Designing a nanobody against a thioredoxin domain-containing protein

The target is a thioredoxin domain-containing protein: MPLIKNFPLPASASELPPPEPTSTDPFFLVFVTSPDPTTGQSWCPDVRAAWPVLEKTFVDAEAPRLGVVEVGQKDEWKNPTNIYRTTWKVPCIPLLIRYELVDGAMVETGRLAEGEILDEGKLGALVGRV

The starting nanobody, numbered sequentially rather than by an antibody scheme, is: QVQLQESGGGLVQAGGSLRLSCAASGRTSSIKAMGWFRQAPGTEREFVAAIYPFFGLLYYADSVKGRFTISIDKAKNTVYLQMNSLKPEDTAVYYCAALEKASGTWKNAYWGQGTQVTVSS

Backbone model:
Amino acid sequence: MPLIKNFPLPASASELPPPEPTSTDPFFLVFVTSPDPTTGQSWCPDVRAAWPVLEKTFVDAEAPRLGVVEVGQKDEWKNPTNIYRTTWKVPCIPLLIRYELVDGAMVETGRLAEGEILDEGKLGALVGRV
Amino acid sequence: QVQLQESGGGLVQAGGSLRLSCAASGRTSSIKAMGWFRQAPGTEREFVAAIYPFFGLLYYADSVKGRFTISIDKAKNTVYLQMNSLKPEDTAVYYCAALEKASGTWKNAYWGQGTQVTVSS
Repeated sequence: MPLIKNFPLPASASELPPPEPTSTDPFFLVFVTSPDPTTGQSWCPDVRAAWPVLEKTFVDAEAPRLGVVEVGQKDEWKNPTNIYRTTWKVPCIPLLIRYELVDGAMVETGRLAEGEILDEGKLGALVGRV
Repeated sequence: QVQLQESGGGLVQAGGSLRLSCAASGRTSSIKAMGWFRQAPGTEREFVAAIYPFFGLLYYADSVKGRFTISIDKAKNTVYLQMNSLKPEDTAVYYCAALEKASGTWKNAYWGQGTQVTVSS
């Protein structure tokens, strides 16, 4: 499945799209920077390092769906009251979060922060491809 | 409370086309997805297609992929299923379903009364 760029966040994780009725596939969100409008690149070095790995992992037609959420520019991200830090419990970027349907609700079942995404063992375990 | 009304079912020869419609009324602002399921006699109800307009996502069962297209008119709260290249195995009662924002399962969806589609060989 291709990455879903500019994924719109619902009010809460419970509103994330569940898997197809016969599927148990997890849904993933990754929180990244918005690209700098003048350079076209992320202002965050960790996002720049993780991005090629995320693309490679999630571009496969058999990969779980990944929603890509841009948290904004540096000033927006540093505001401690932004919805990503408060509502979505995102303390750092990049952050990759796994969601699964459990008892009729979409709930977080795992996450990898920053450089952890580059660890092939941890990434494989989170995605469920090992 | 959401009410769903299907229309557009009927009899068609194999290779033909039909377009189903499902109009939603009531508390439609609470809905995150609409979809189609079908049930042939002696079988379980099976998923056909779904649309999540807020996310821009479409889902199709493998058996209909490339032949069926789901779409929505948001202003009318109406979802459509364009069924092309119909086969006798597509014969079933087709049900419209609407999934509330807080729900994670289609088992708790609102359901229409169903519309019969019969594909003759």

All structures and effects on binding described here come from computation, and none has been measured.

The first variant puts tryptophan in place of Tyr52 and leucine in place of Phe55, both in the binder's CDR2 loop. The change seems to hurt predicted binding badly. In the parent, meaning the best design so far, Tyr52 rests against target Pro17 and Pro18, while Phe55 meets target Phe7, Pro10 and Pro17. Aromatic faces pair well with proline rings, so a bulkier ring at one position or the loss of a ring at the other could spoil the fit. The variant cannot be placed reliably on the target, and the parent stays.

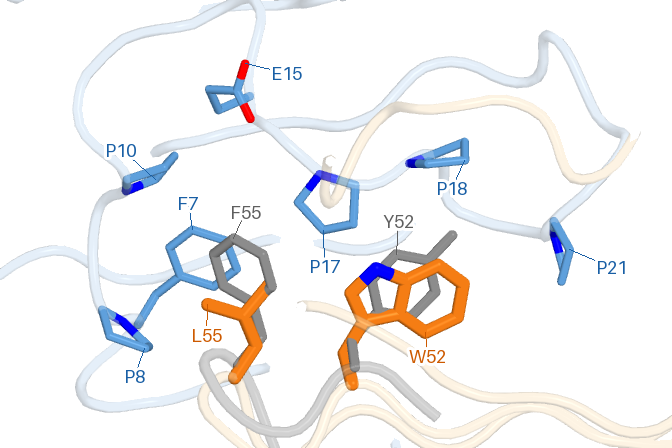
Tryptophan in place of Tyr52 and leucine in place of Phe55, with old side chains gray, new ones orange, and target residues, including Phe7, Pro10, Pro17 and Pro18, blue. These views use one predicted model apiece and draw its polar contacts as dashes; the text counts only contacts that most of the models share.

If isoleucine were put in place of Tyr52 and lysine in place of the binder's Gly104, predicted binding would probably be compromised. Isoleucine removes the aromatic ring beside target Pro17 and Pro18. Lysine adds a long, charged side chain in CDR3, where the glycine forms a backbone-to-backbone hydrogen bond with the target's own Gly104. No dependable complex emerges, and either edit could be responsible.

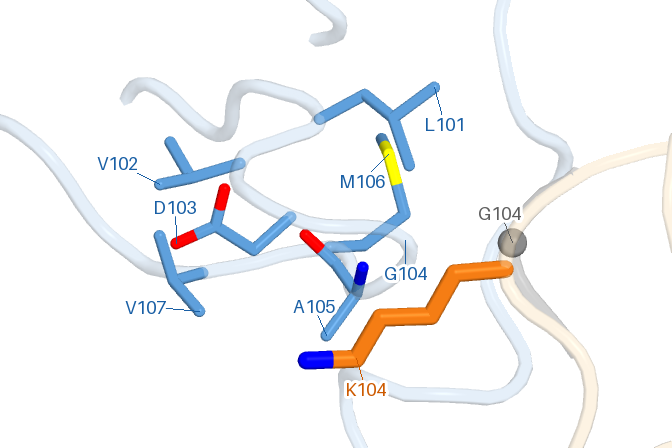
Lysine in place of binder Gly104, overlaid on the parent's pose near target Leu101, Gly104 and Met106.

With methionine in place of Lys32 and tryptophan in place of Leu57, binding is expected to decrease sharply relative to the parent. Lys32, in CDR1, donates hydrogen bonds to the backbone of target Ser14 and Leu16 and lies against Glu15. Methionine supplies neither those bonds nor a positive charge. Leu57, in CDR2, touches target Ile4 and Pro17, where tryptophan may be too large. The variant's placement is uncertain, and the two effects cannot be separated.

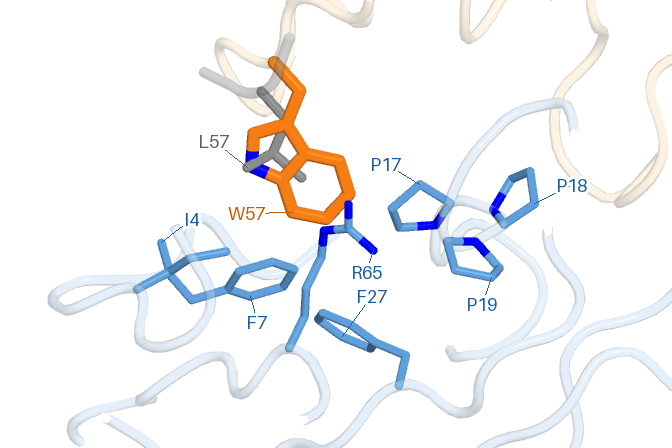
Tryptophan in place of Leu57, beside target Ile4, Phe7, Pro17 and Arg65.

Relative to the parent, histidine in place of Tyr52 together with valine in place of Phe55 seems to strongly disfavor formation of the modelled complex. Histidine offers target Pro17 and Pro18 a smaller, more polar ring, and valine has less reach toward target Phe7 and Pro10. A loss of nonpolar coverage is a reasonable inference, though there is no trustworthy structure to confirm it.

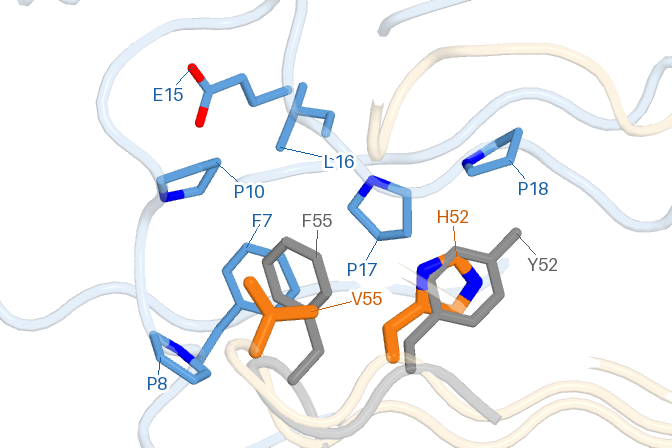
Histidine in place of Tyr52 and valine in place of Phe55, near target Phe7, Pro10, Pro17 and Pro18.

Tyrosine in place of Phe55 seems to hurt predicted binding. The new ring keeps the contacts with target Phe7, Pro10 and Pro17, adds Pro8, and hydrogen bonds to the backbone of Glu15. Elsewhere, the binder's framework residue Phe37 loses touch with target Pro21. A new hydrogen bond need not be a net gain: the cost of taking the hydroxyl out of water, or of shifting the binder to accommodate it, may outweigh the benefit.

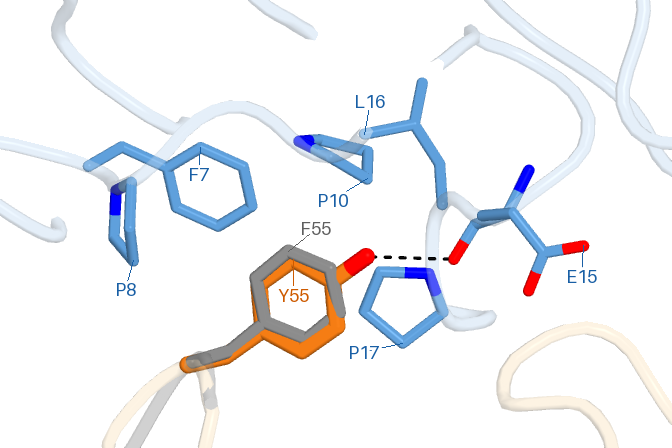
Tyrosine in place of Phe55, among target Phe7, Pro8, Pro10, Glu15 and Pro17.

If asparagine were put in place of Leu57 and threonine in place of Ala102, computed binding would probably be severely compromised. Asparagine brings a polar amide to the nonpolar surface of target Ile4 and Pro17. Ala102, in CDR3, only grazes target Ser14, which makes the lost leucine the more natural suspect. Still, the edits come together, and the variant has no reliable binding position to inspect.

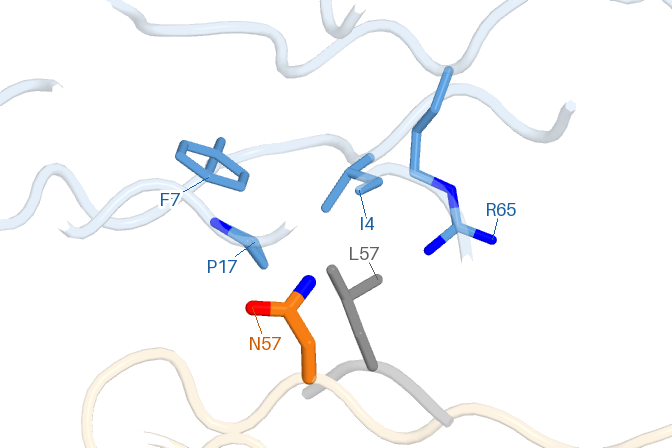
Asparagine in place of Leu57, with target Ile4, Phe7, Pro17 and Arg65.

With threonine in place of Phe54, binding is expected to fall far below that of the parent. This CDR2 phenylalanine lies along target Pro8, Leu9 and Pro10, a nonpolar stretch of loop. Threonine is short and partly polar, and with it the prediction no longer settles on a convincing complex. Since the edit stands alone, it suggests that the broad ring at position 54 is an anchor.

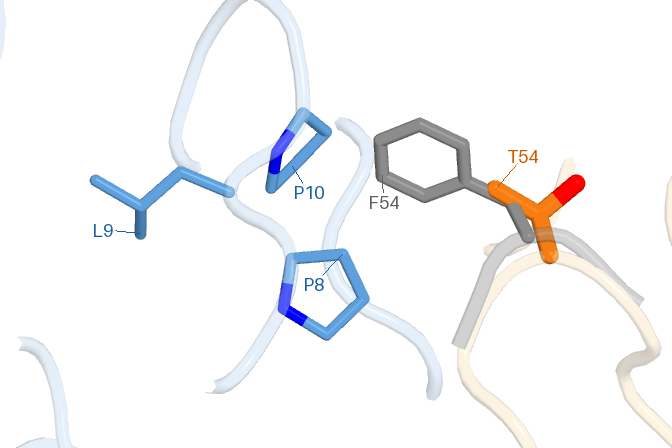
Threonine in place of Phe54, beside target Pro8, Leu9 and Pro10.

Relative to the parent, valine in place of Phe54 with arginine in place of Leu58 is predicted to weigh heavily against complex formation. Valine is nonpolar but probably too short to cover target Pro8 through Pro10. Leu58, also in CDR2, hydrogen bonds through its backbone to target Arg65, so an arginine here could bring like charges together. Both explanations remain tentative, as the bound arrangement is unresolved.

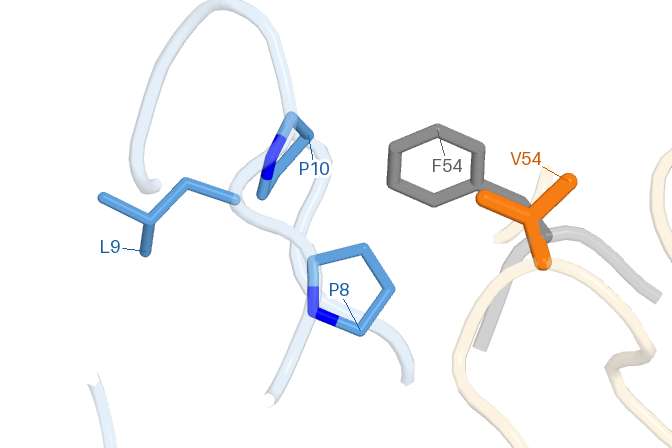
Valine in place of Phe54, beside target Pro8, Leu9 and Pro10.

Tyrosine in place of the binder's Gly104 seems to hurt modelled binding. In the parent, the glycine approaches closely enough to bond with the backbone of target Gly104, whereas the variant finds no well-defined position. A large ring may crowd this approach, or CDR3 may need a backbone shape that tyrosine adopts less easily.

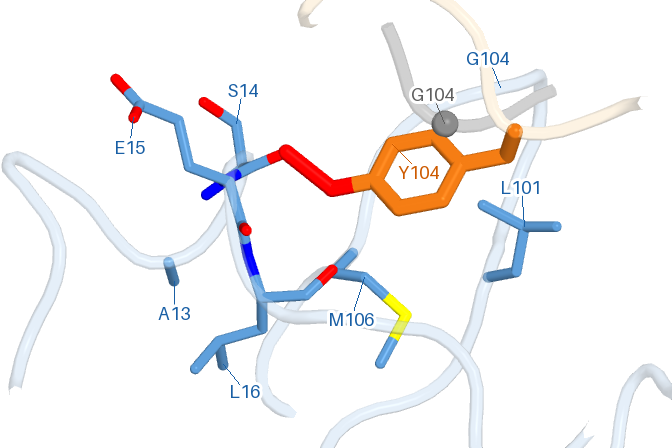
Tyrosine in place of binder Gly104, near target Ser14, Leu101, Gly104 and Met106.

If isoleucine were put in place of Leu99, in CDR3, predicted binding would probably be about unchanged. Both isomers sit against target Pro18. Binder Tyr52 gains a hydrogen bond to that proline's backbone, and binder Thr105 meets target Leu101. Meanwhile, binder Phe47 parts from target Pro21, and the bond between the two Gly104 residues disappears. Gains and losses appear to cancel, and the edit is not kept.

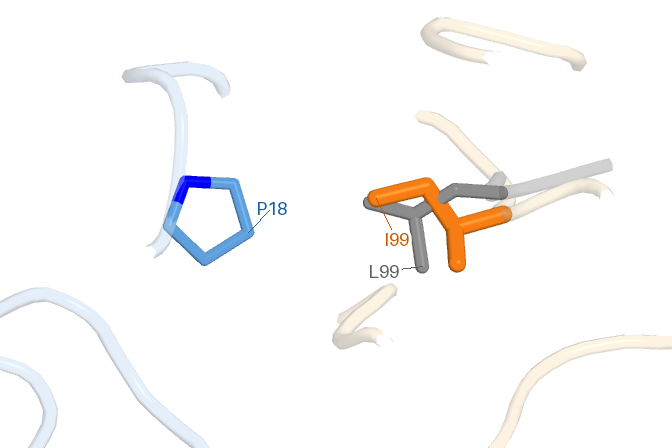
Isoleucine in place of Leu99, next to target Pro18.

With alanine in place of Tyr59 and serine in place of the binder's Gly104, binding is expected to increase relative to the parent. Tyr59, in CDR2, leans on target Glu20 and Arg65, while alanine merely brushes Glu20. Serine exchanges the glycine's bond to target Gly104 for a hydrogen bond to the backbone of target Ser14. A small polar residue may secure CDR3, and trimming the tyrosine may let CDR2 settle, but neither edit can be credited alone. Both are carried forward in the new parent.

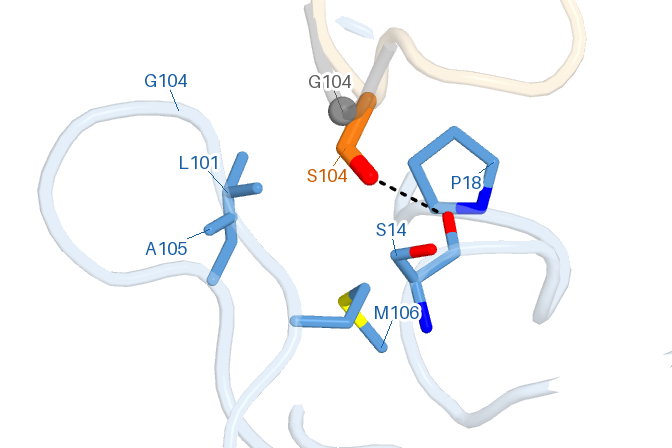
Serine in place of binder Gly104, near target Ser14, Pro18, Leu101 and Gly104.

Relative to this new parent, leucine in place of Ser104 seems to greatly disfavor formation of the predicted complex. Serine bonds to the backbone of target Ser14, while leucine is larger, has no hydroxyl, and yields no credible bound structure. Together with the earlier tyrosine result, this suggests that the position has little room for bulk.

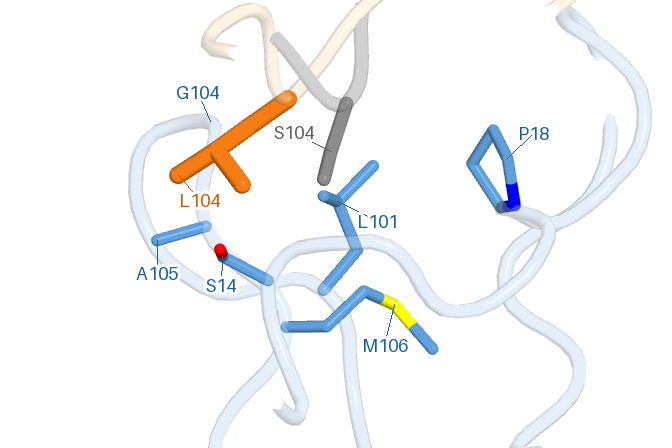
Leucine in place of Ser104, overlaid on the parent's pose near target Ser14, Pro18 and Leu101.

Histidine in place of Phe55 seems to do serious harm to predicted binding. In the current parent, the phenylalanine nestles among target Phe7, Pro8, Pro10 and Pro17. Histidine keeps a flat ring but is smaller and more polar, and the binder's placement becomes doubtful. Since tyrosine also falls short, this site appears to prefer a wholly nonpolar ring.

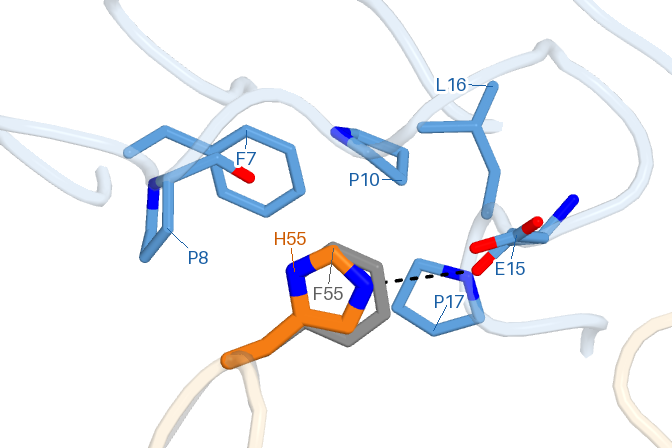
Histidine in place of Phe55, among target Phe7, Pro8, Pro10 and Pro17.

If aspartate were put in place of Ser103, in CDR3, computed binding would probably be essentially untouched. The serine only skims target Ser14, and the aspartate makes no lasting contact with the target. Its charge probably remains in water, where it costs and contributes little. The parent keeps its serine.

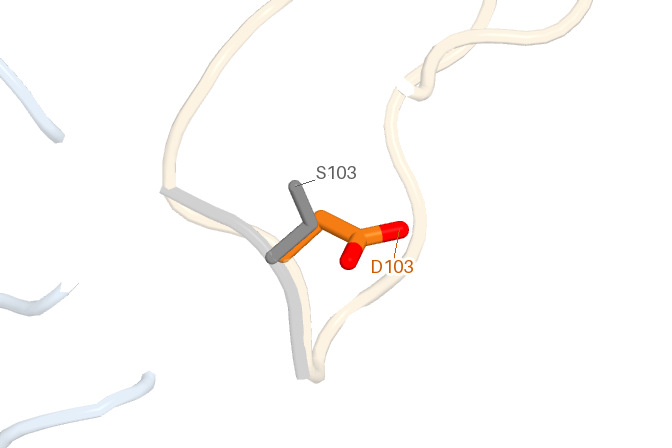
Aspartate in place of Ser103, with no target residue near enough to be drawn.

With tyrosine back in place of Ala59 and valine in place of Ser104, binding is expected to drop steeply relative to the parent. The tyrosine touches target Pro19, Glu20 and Arg65 and bonds to the backbone of Pro18, while binder Leu57 and Leu58 also engage Arg65. Valine meets target Leu101 and Gly104 but gives up the bond to Ser14. In addition, binder Lys32 loses its bond to target Ser14, binder Phe55 leaves Pro8, and binder Leu99 leaves Pro18. The new contacts apparently come at the expense of more valuable ones, though either edit could drive the rearrangement.

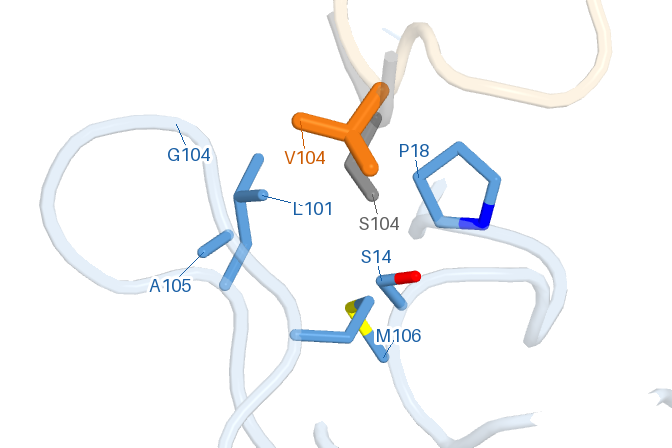
Valine in place of Ser104, near target Ser14, Leu101 and Gly104.

Relative to the parent, asparagine in place of Phe54 is predicted to disfavor complex formation. Where the ring spans target Pro8, Leu9 and Pro10, the small amide scarcely reaches Pro8. This agrees with the threonine and valine variants, and supports the inference that this stretch needs a large nonpolar partner.

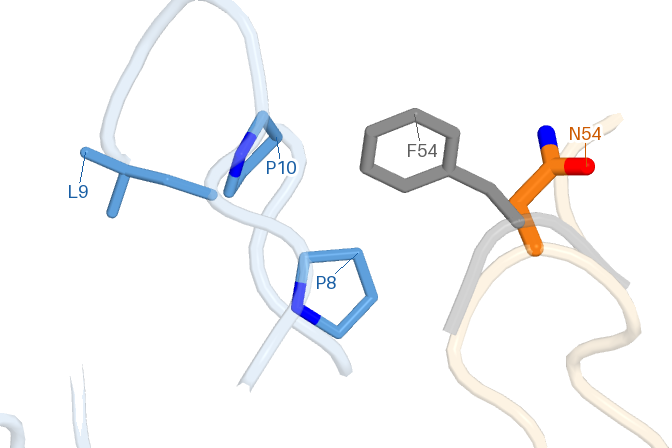
Asparagine in place of Phe54, beside target Pro8, Leu9 and Pro10.

Glycine in place of Phe55, combined with isoleucine in place of Leu99, seems to hurt modelled binding severely. Glycine removes the entire side chain that meets target Phe7, Pro8, Pro10 and Pro17, and may also loosen CDR2. No reliable complex is obtained. Because the isoleucine edit beside target Pro18 is roughly neutral alone in the earlier parent, the missing ring is the likelier cause.

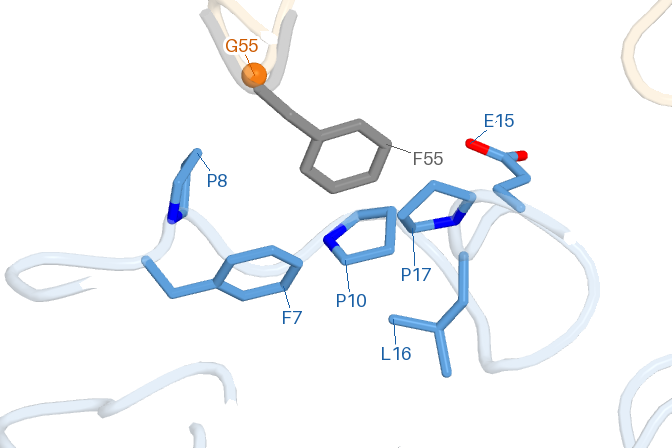
Glycine in place of Phe55, overlaid on the parent's pose near target Phe7, Pro8, Pro10 and Pro17.

If phenylalanine were put in place of Tyr52, predicted binding would probably be improved. Both rings rest on target Pro17 and Pro18, so the contacts themselves do not explain the gain. One possibility is that removing the hydroxyl avoids burying a polar group while preserving the aromatic face. The edit is carried forward.

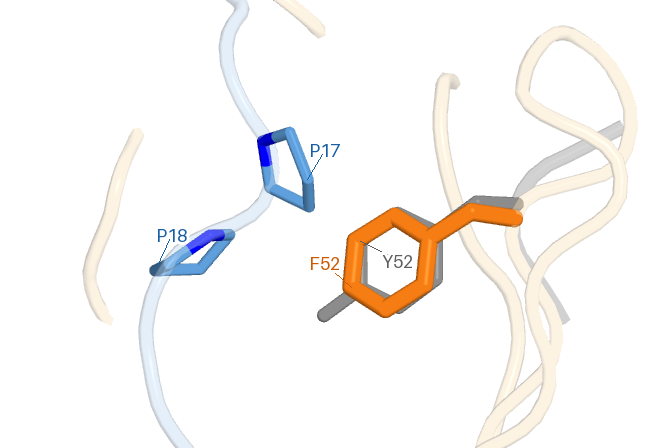
Phenylalanine in place of Tyr52, against target Pro17 and Pro18.

The best design overall has phenylalanine in place of Tyr52, alanine in place of Tyr59 and serine in place of Gly104. It is predicted to bind far better than the starting nanobody, although its interface is modelled with only moderate confidence.

Its sequence is: QVQLQESGGGLVQAGGSLRLSCAASGRTSSIKAMGWFRQAPGTEREFVAAIFPFFGLLAYADSVKGRFTISIDKAKNTVYLQMNSLKPEDTAVYYCAALEKASSTWKNAYWGQGTQVTVSS

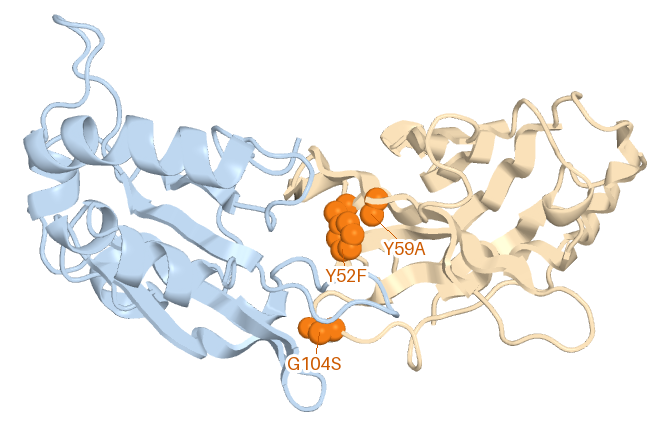
The whole final complex, with the target pale blue, the binder pale orange, and side chains that differ from the start shown as orange spheres.

Against this target, the predictions favor a binder that covers the proline-rich segment near the amino terminus with nonpolar side chains. CDR2 supplies the core: phenylalanine at 52 for target Pro17 and Pro18, at 54 for Pro8 through Pro10, and at 55 for Phe7 and the nearby prolines. Binder Leu57 extends this surface to target Ile4, and either leucine or isoleucine at 99 serves target Pro18. Binder Phe37, Phe47 and Trp106 gather around target Pro21, and Lys101 lies against target Glu15, though no variant tests these positions.

The favored polar contacts go to the target's backbone, from binder Lys32 to Ser14 and Leu16, and from a small serine at binder position 104 to Ser14, accompanied by alanine at 59. The evidence for positions 32, 57 and 59 comes only from paired edits. The predictions argue against shrinking the rings at 54 and 55, adding polarity to the aromatic core, placing bulk at 104, and gaining contacts around target Arg65 at the cost of those with Ser14 and the prolines.